Interviewer: What is the chemical problem at this site?

Designer: The target surface mixes two demands. Its strands carry several lysines and arginines, which favor acidic or hydrogen-bonding partners, but between them lie a phenylalanine and a tyrosine, which favor greasy contact. A glutamate sits there too, and the nearby loops add proline, glycine and asparagine. A binder has to place charge and hydrophobic surface side by side, each in the right spot.

Interviewer: The target is the HTH LytTR-type domain-containing protein from Gammaproteobacteria, of a family known for binding DNA. Here is its sequence: MGSMRRNIIAVKTRPGEVRFVAVASIERVEAFGNYVKIHFGNERVLHRATLSDMEEILDDRFIRIHRSHIVKREHLRKLLSELGRYQEVELADETVLPLGGNYKRQLMLEVGL
The binder is a 70-residue minibinder, and its starting sequence is: SEVLKEMKEEVEYIGENADGIHKQDLEAALDVKKDEKEENPDISDEELLADFKKIVSIILAEMKESAENQ

Designer: In the starting model, the binder's helix 2 runs along target residues K12 to P15, Y35, K37 and R44 to R48, while helix 3 covers F32 and its neighbors. Everything here is computed, not measured: a structure prediction model supplies both the poses and the scores behind each verdict, and no assay is involved.

Interviewer: The first candidate pairs E36R on helix 2 with D51P on helix 3. How does it fare?

Designer: Predicted affinity is lower, so the start remains the best design so far. Binder E36 hydrogen-bonds to target Y35 and forms a salt bridge with target R48; R36 instead puts a second positive charge near R48. P51 still touches N34, as D51 does. Binder D35 gains a salt bridge with K12, but V32 loses its backbone hydrogen bond to Y35. Repulsion at R48 is a likely contributor, though the pair can't be separated.

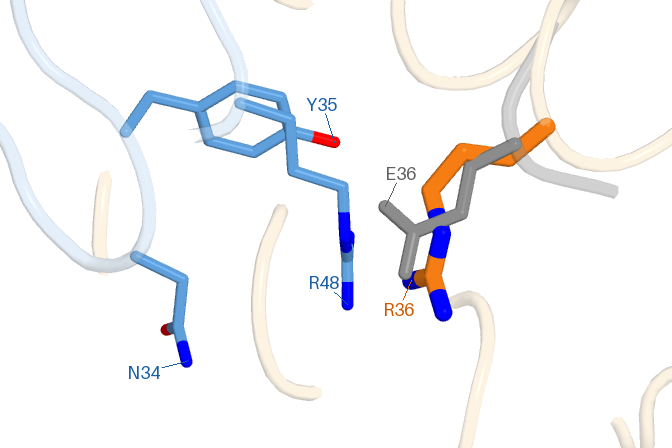
E36R beside target N34, Y35 and R48, with the old side chain gray, the new one orange and the target's residues blue. These views use one predicted model apiece and draw its polar contacts as dashes; some don't hold up in repeat predictions, and the text doesn't count them.

Interviewer: Next, K33L and E38K, both on helix 2, again on the starting design.

Designer: This pair is predicted to bind worse, and the start stays in place. K33 hydrogen-bonds to target N34, whereas L33 makes only marginal contact with Y35. At 38, the glutamate grazes P15 and the lysine rests on it more fully. Binder D51 and K54 also pick up polar contacts with R48 and N34, yet these don't rescue the candidate. Leucine can't replace lysine's hydrogen bond, which may be part of the cost, but the two mutations arrive together.

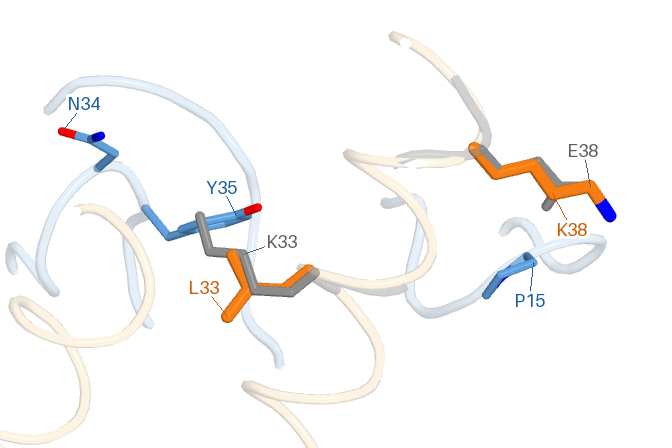
K33L and E38K near target P15, N34 and Y35.

Interviewer: What about D51W alone, on helix 3?

Designer: It is expected to reduce affinity greatly, and is not kept. D51 lies against target N34; W51 turns to Y35, with both a hydrogen bond and packing. Elsewhere, Q24 loses its hydrogen bond to R44, and V32 loses its backbone bond to Y35 and its contact with L46. One inference is that so large a side chain gains its own contacts by disturbing its neighbors'.

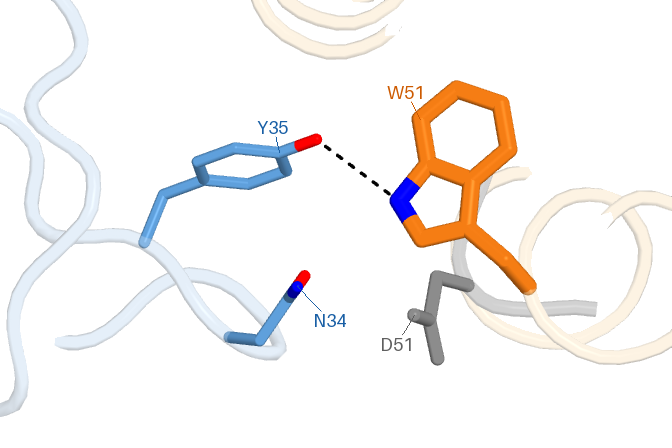
D51W with target N34 and Y35.

Interviewer: E62D shortens an acid on helix 3 and keeps its charge. What does that do?

Designer: Predicted affinity drops sharply, and the start is retained. E62 sits close to target E30, a like charge that looks unfavorable to begin with. With D62 the model no longer places the complex with confidence, so there are no new contacts to read. The old ones don't explain why so small a change costs so much.

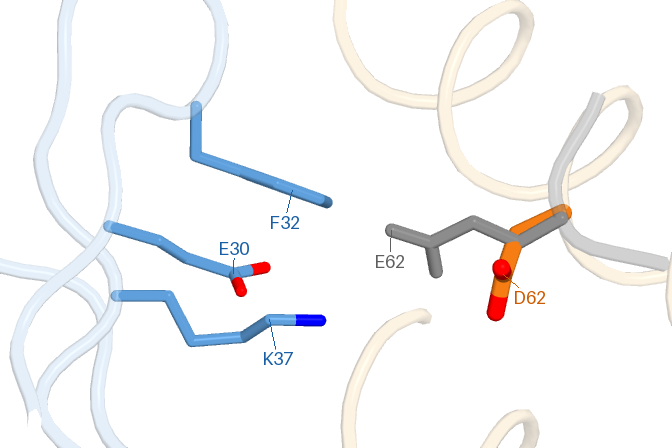
E62D with target E30, F32 and K37.

Interviewer: K34E reverses a charge on helix 2.

Designer: On the starting design, it is predicted to bind much worse and is set aside. Both K34 and E34 pack against target P15, so the local contact survives. The losses lie elsewhere: V32's backbone hydrogen bond to Y35, D51's contact with N34 and K54's with G33. Why a swap at 34 should unsettle those places isn't evident from the contacts.

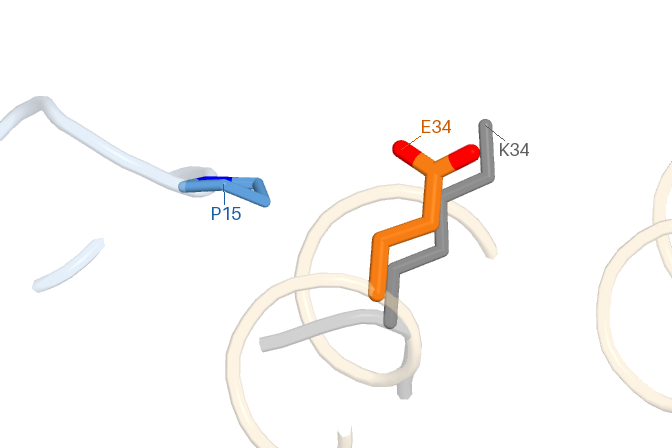
K34E against target P15.

Interviewer: E39K is another charge reversal on helix 2, still on the starting design.

Designer: Much lower affinity is predicted here, and the best design so far doesn't change. E39 forms a salt bridge with target K12. A lysine there would bring like charges together, which plausibly explains the loss, although the new pose is too uncertain to show it.

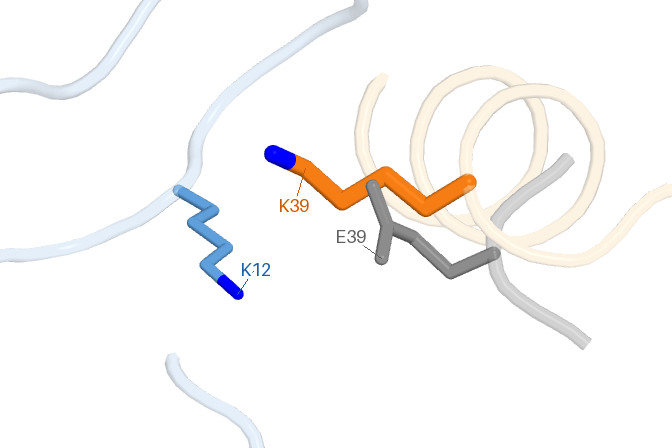
E39K facing target K12.

Interviewer: Now K33V with E36S, one turn of helix 2.

Designer: The double mutation is expected to reduce affinity severely, so neither change is carried forward. It removes K33's hydrogen bond to N34, along with E36's hydrogen bond to Y35 and salt bridge with R48. Valine has no polar group to offer and serine has no charge, so lost polar contacts are a reasonable suspect. The prediction gives no dependable pose, and can't say which mutation matters more.

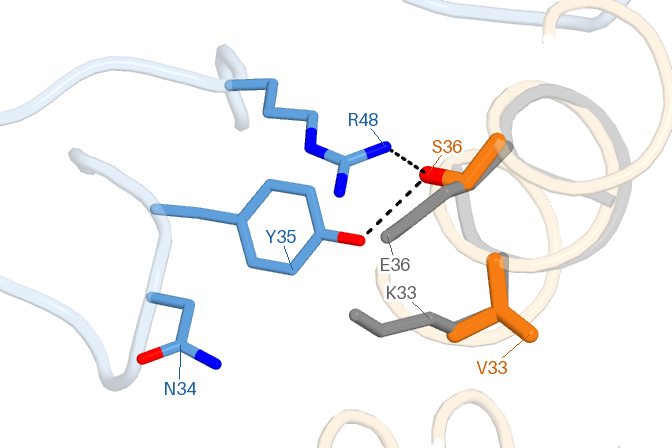
K33V and E36S near target N34, Y35 and R48.

Interviewer: Q24E puts an acid opposite an arginine. What is the prediction?

Designer: A far weaker binder, so glutamine stays. Q24 hydrogen-bonds to target R44. On charge alone, a glutamate should suit an arginine, but the model finds no trustworthy placement for this candidate. The contacts leave the result unexplained.

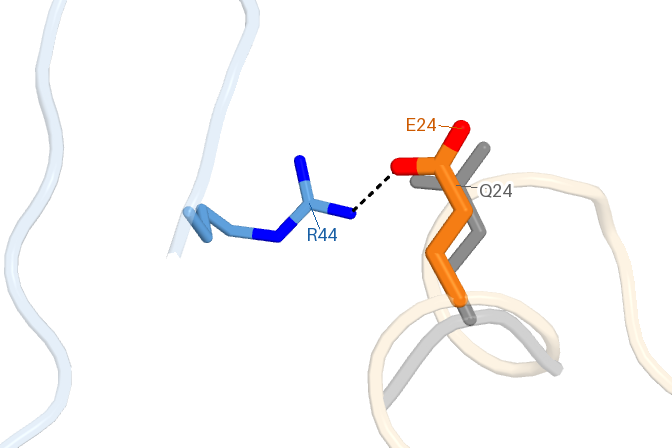
Q24E next to target R44.

Interviewer: K33M returns to position 33, this time as a single mutation.

Designer: Predicted affinity is higher, and M33 joins the best design so far. The lysine's hydrogen bond to N34 goes, and methionine packs on target Y35 instead. Binder K54 now hydrogen-bonds to N34, and D51 forms a salt bridge with R48. Methionine's long, flexible, greasy side chain probably suits the tyrosine's ring; L33, tested alongside E38K, hardly reaches it.

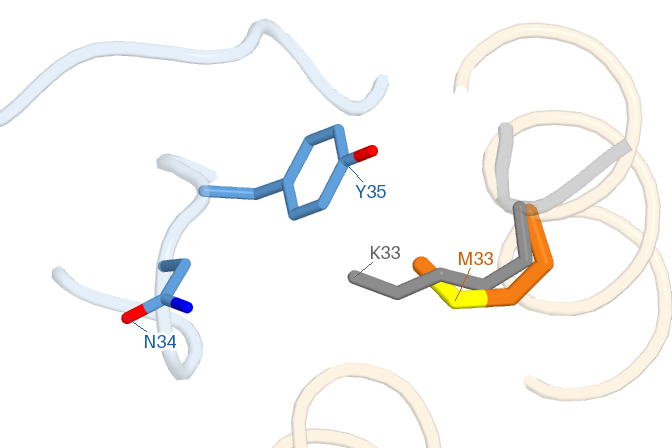
K33M with target N34 and Y35.

Interviewer: With M33 in place, I55Q changes helix 3.

Designer: It is predicted to bind much worse, so I55 is kept. The isoleucine packs on target F32 and Y35, two aromatic residues. Glutamine is about as long but polar, and likely pays a price for facing them. Its own contacts can't be read, because the modelled complex is not reliable.

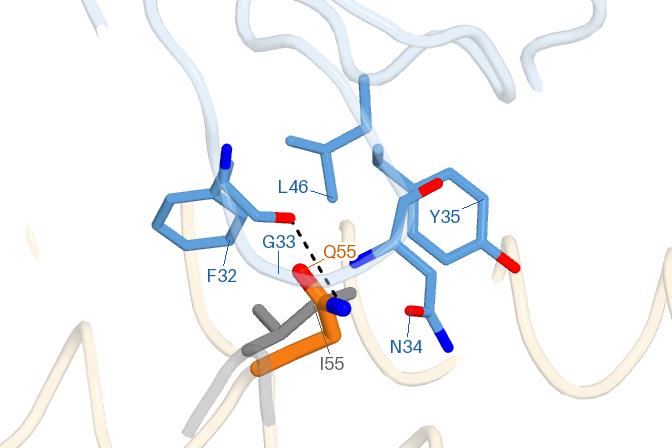
I55Q among target F32, G33, N34, Y35 and L46.

Interviewer: I59Y, one helical turn further on, swaps a greasy side chain for an aromatic one.

Designer: That too is expected to reduce affinity by a wide margin, and the M33 design stands. I59 packs on target F32. Tyrosine could in principle stack there, but it is bulkier and carries a hydroxyl; a poor fit is the simplest guess. No confident arrangement is available to test it.

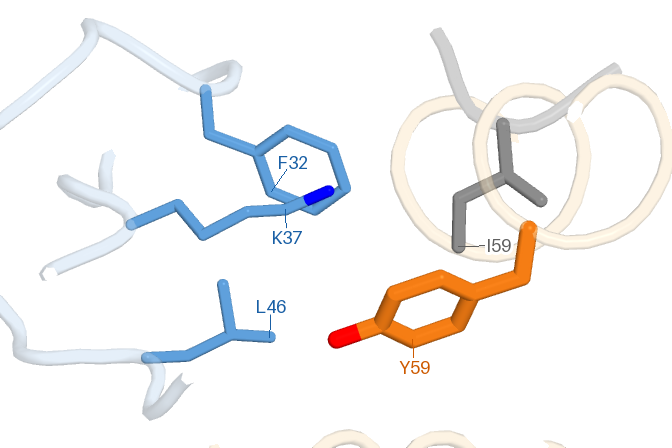
I59Y with target F32, K37 and L46.

Interviewer: The next candidate joins K34I on helix 2 to E62Y on helix 3.

Designer: Predicted affinity is far lower, and both mutations are dropped. K34 packs on P15, while E62 lies near the like-charged E30. Tyrosine would remove that repulsion, yet the candidate still fails in the model, without a clear pose. Nothing in the contacts says which mutation is responsible.

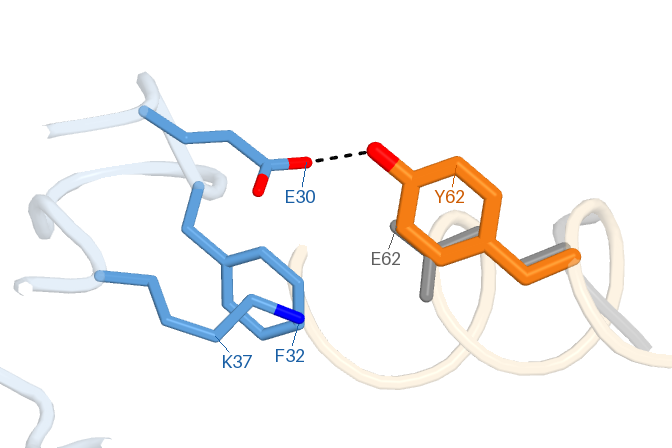
E62Y with target E30, F32 and K37.

Interviewer: D25W, then, near the start of the helix 2 contact surface.

Designer: The model expects much poorer binding, so D25 remains. This aspartate forms salt bridges with both target K37 and R44. Tryptophan has no negative charge to give them, which is a sound reason to expect a loss, even though its own placement is uncertain.

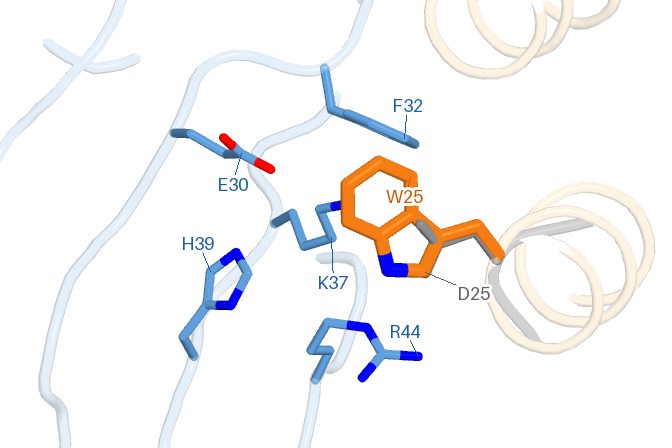
D25W, laid onto the earlier design's pose, with target E30, F32, K37, H39 and R44.

Interviewer: I21E and I58N come together, one on each helix.

Designer: Together they are predicted to bind far worse, and the M33 design is unchanged. I21's backbone hydrogen-bonds to target R44; E21 reaches the same arginine through packing and a salt bridge. N58 still touches F32, as I58 does. However, D35 loses its contact with P15, and K54 its hydrogen bond to N34. Polar asparagine is probably a weaker partner for a phenylalanine, but the pairing keeps that tentative.

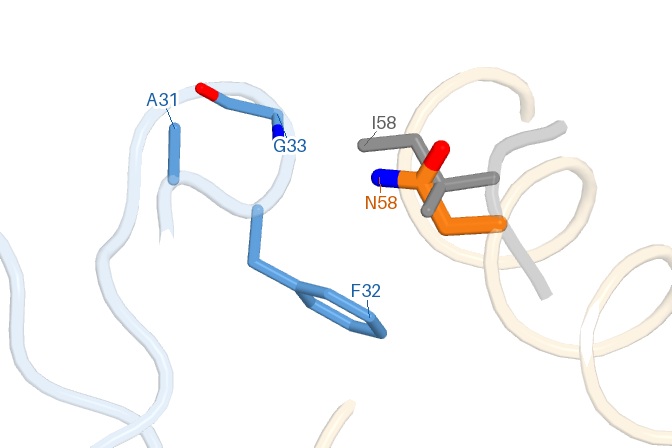
I58N near target A31, F32 and G33.

Interviewer: Q24E comes up again, now with M33 present.

Designer: The verdict matches the earlier one: much lower predicted affinity, and Q24 stays. Its hydrogen bond to R44 is again replaced by an uncertain pose. M33 doesn't make the glutamate acceptable, and the contacts still give no reason.

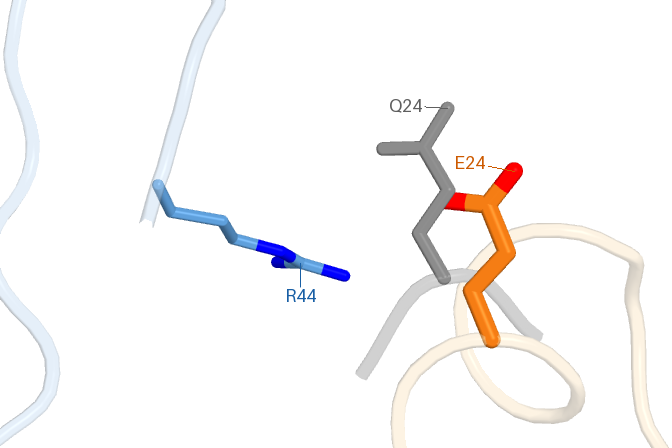
Q24E and target R44, on the design carrying M33.

Interviewer: And Q24W at the same position?

Designer: Also expected to reduce affinity greatly, so the glutamine is kept. Tryptophan is much larger and mostly hydrophobic, probably a poor substitute for a side chain that hydrogen-bonds to R44. The model offers no firm pose to confirm that.

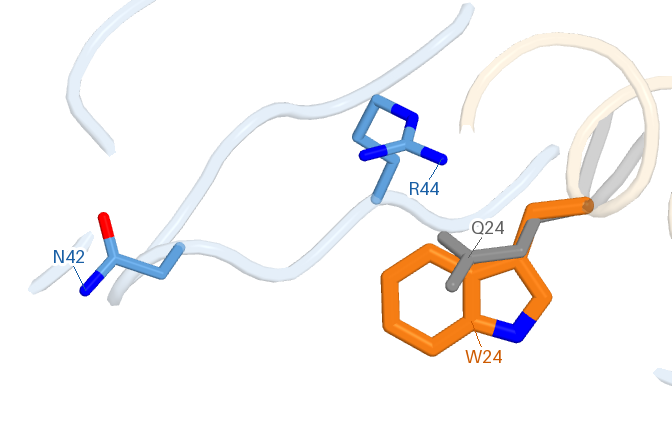
Q24W, laid onto the earlier design's pose, with target N42 and R44.

Interviewer: K34E gets a second hearing, on the M33 design.

Designer: This time it is predicted to bind better, and E34 is carried forward. Glutamate packs on target P15 just as lysine does, and no other contact is reported to change. The only difference in sequence from the earlier K34E candidate is methionine at 33, so the effect of 34 depends on its neighbor. The contacts don't reveal how.

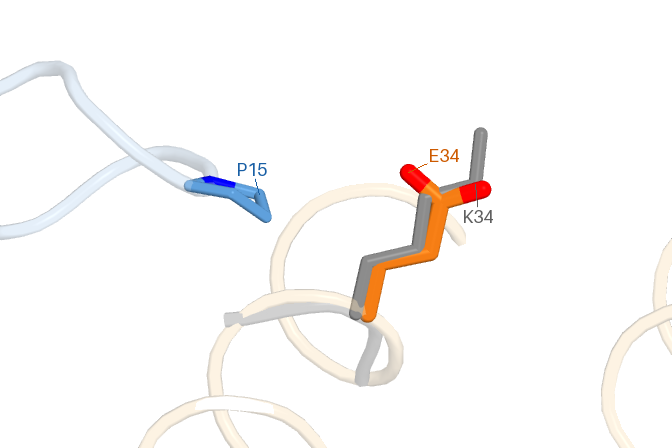
K34E at target P15, on the design carrying M33.

Interviewer: A28M and D35V, both on helix 2, are added to M33 and E34.

Designer: The pair is expected to enhance affinity, and both mutations are kept. A28 packs on target L46; the longer M28 reaches R44 as well. D35 packs on R14 and P15, and V35 also touches K12. I21's backbone hydrogen bond to R44 is present too. Greater hydrophobic contact is a plausible reason, but credit can't be divided between the two.

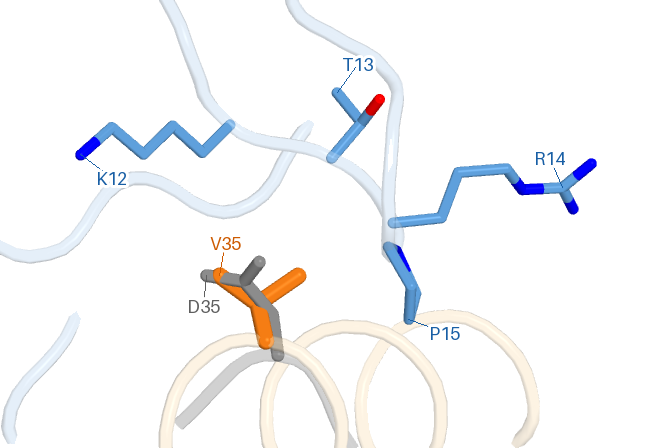
D35V with target K12, T13, R14 and P15.

Interviewer: That completes the candidates. Which is the best overall?

Designer: This last one, with A28M, K33M, K34E and D35V. Its predicted affinity is much higher than the start's, and its modelled interface is confident. Its sequence is: SEVLKEMKEEVEYIGENADGIHKQDLEMALDVMEVEKEENPDISDEELLADFKKIVSIILAEMKESAENQ

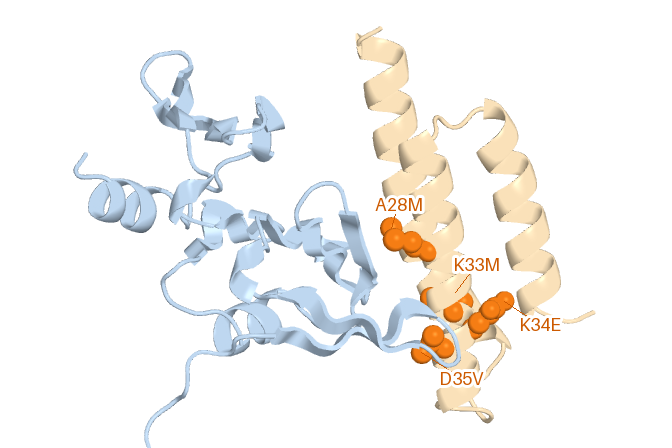
The whole final complex, with the target pale blue, the binder pale orange and the side chains that differ from the start as orange spheres.

Interviewer: So what does this target want from a binder?

Designer: The predictions favor acids where the target is basic: D25 for K37 and R44, E39 for K12, and E36 for R48, although the evidence at 36 comes only from paired mutations. Charge matching isn't a universal rule, since Q24 outperforms glutamate beside R44 on two backgrounds, and tryptophan on one.

Around F32 and Y35, they favor hydrophobic side chains of the right size. I55 and I59 each resist the one replacement tried, and I58 probably belongs with them. M33 suits Y35, while leucine and valine appear only in losing pairs. M28 and V35 help as a pair, extending contact over L46, R44, K12, R14 and P15.

At 51, keep the aspartate, which in the final model binds N34 and R48; tryptophan is strongly disfavored, and proline is tested only alongside E36R. Leave E62 alone as well, even though its closeness to E30 looks unhelpful. Position 34 carries the broadest warning: glutamate is predicted to hurt beside K33 and to help beside M33, so a mutation is best judged again when its neighbors change.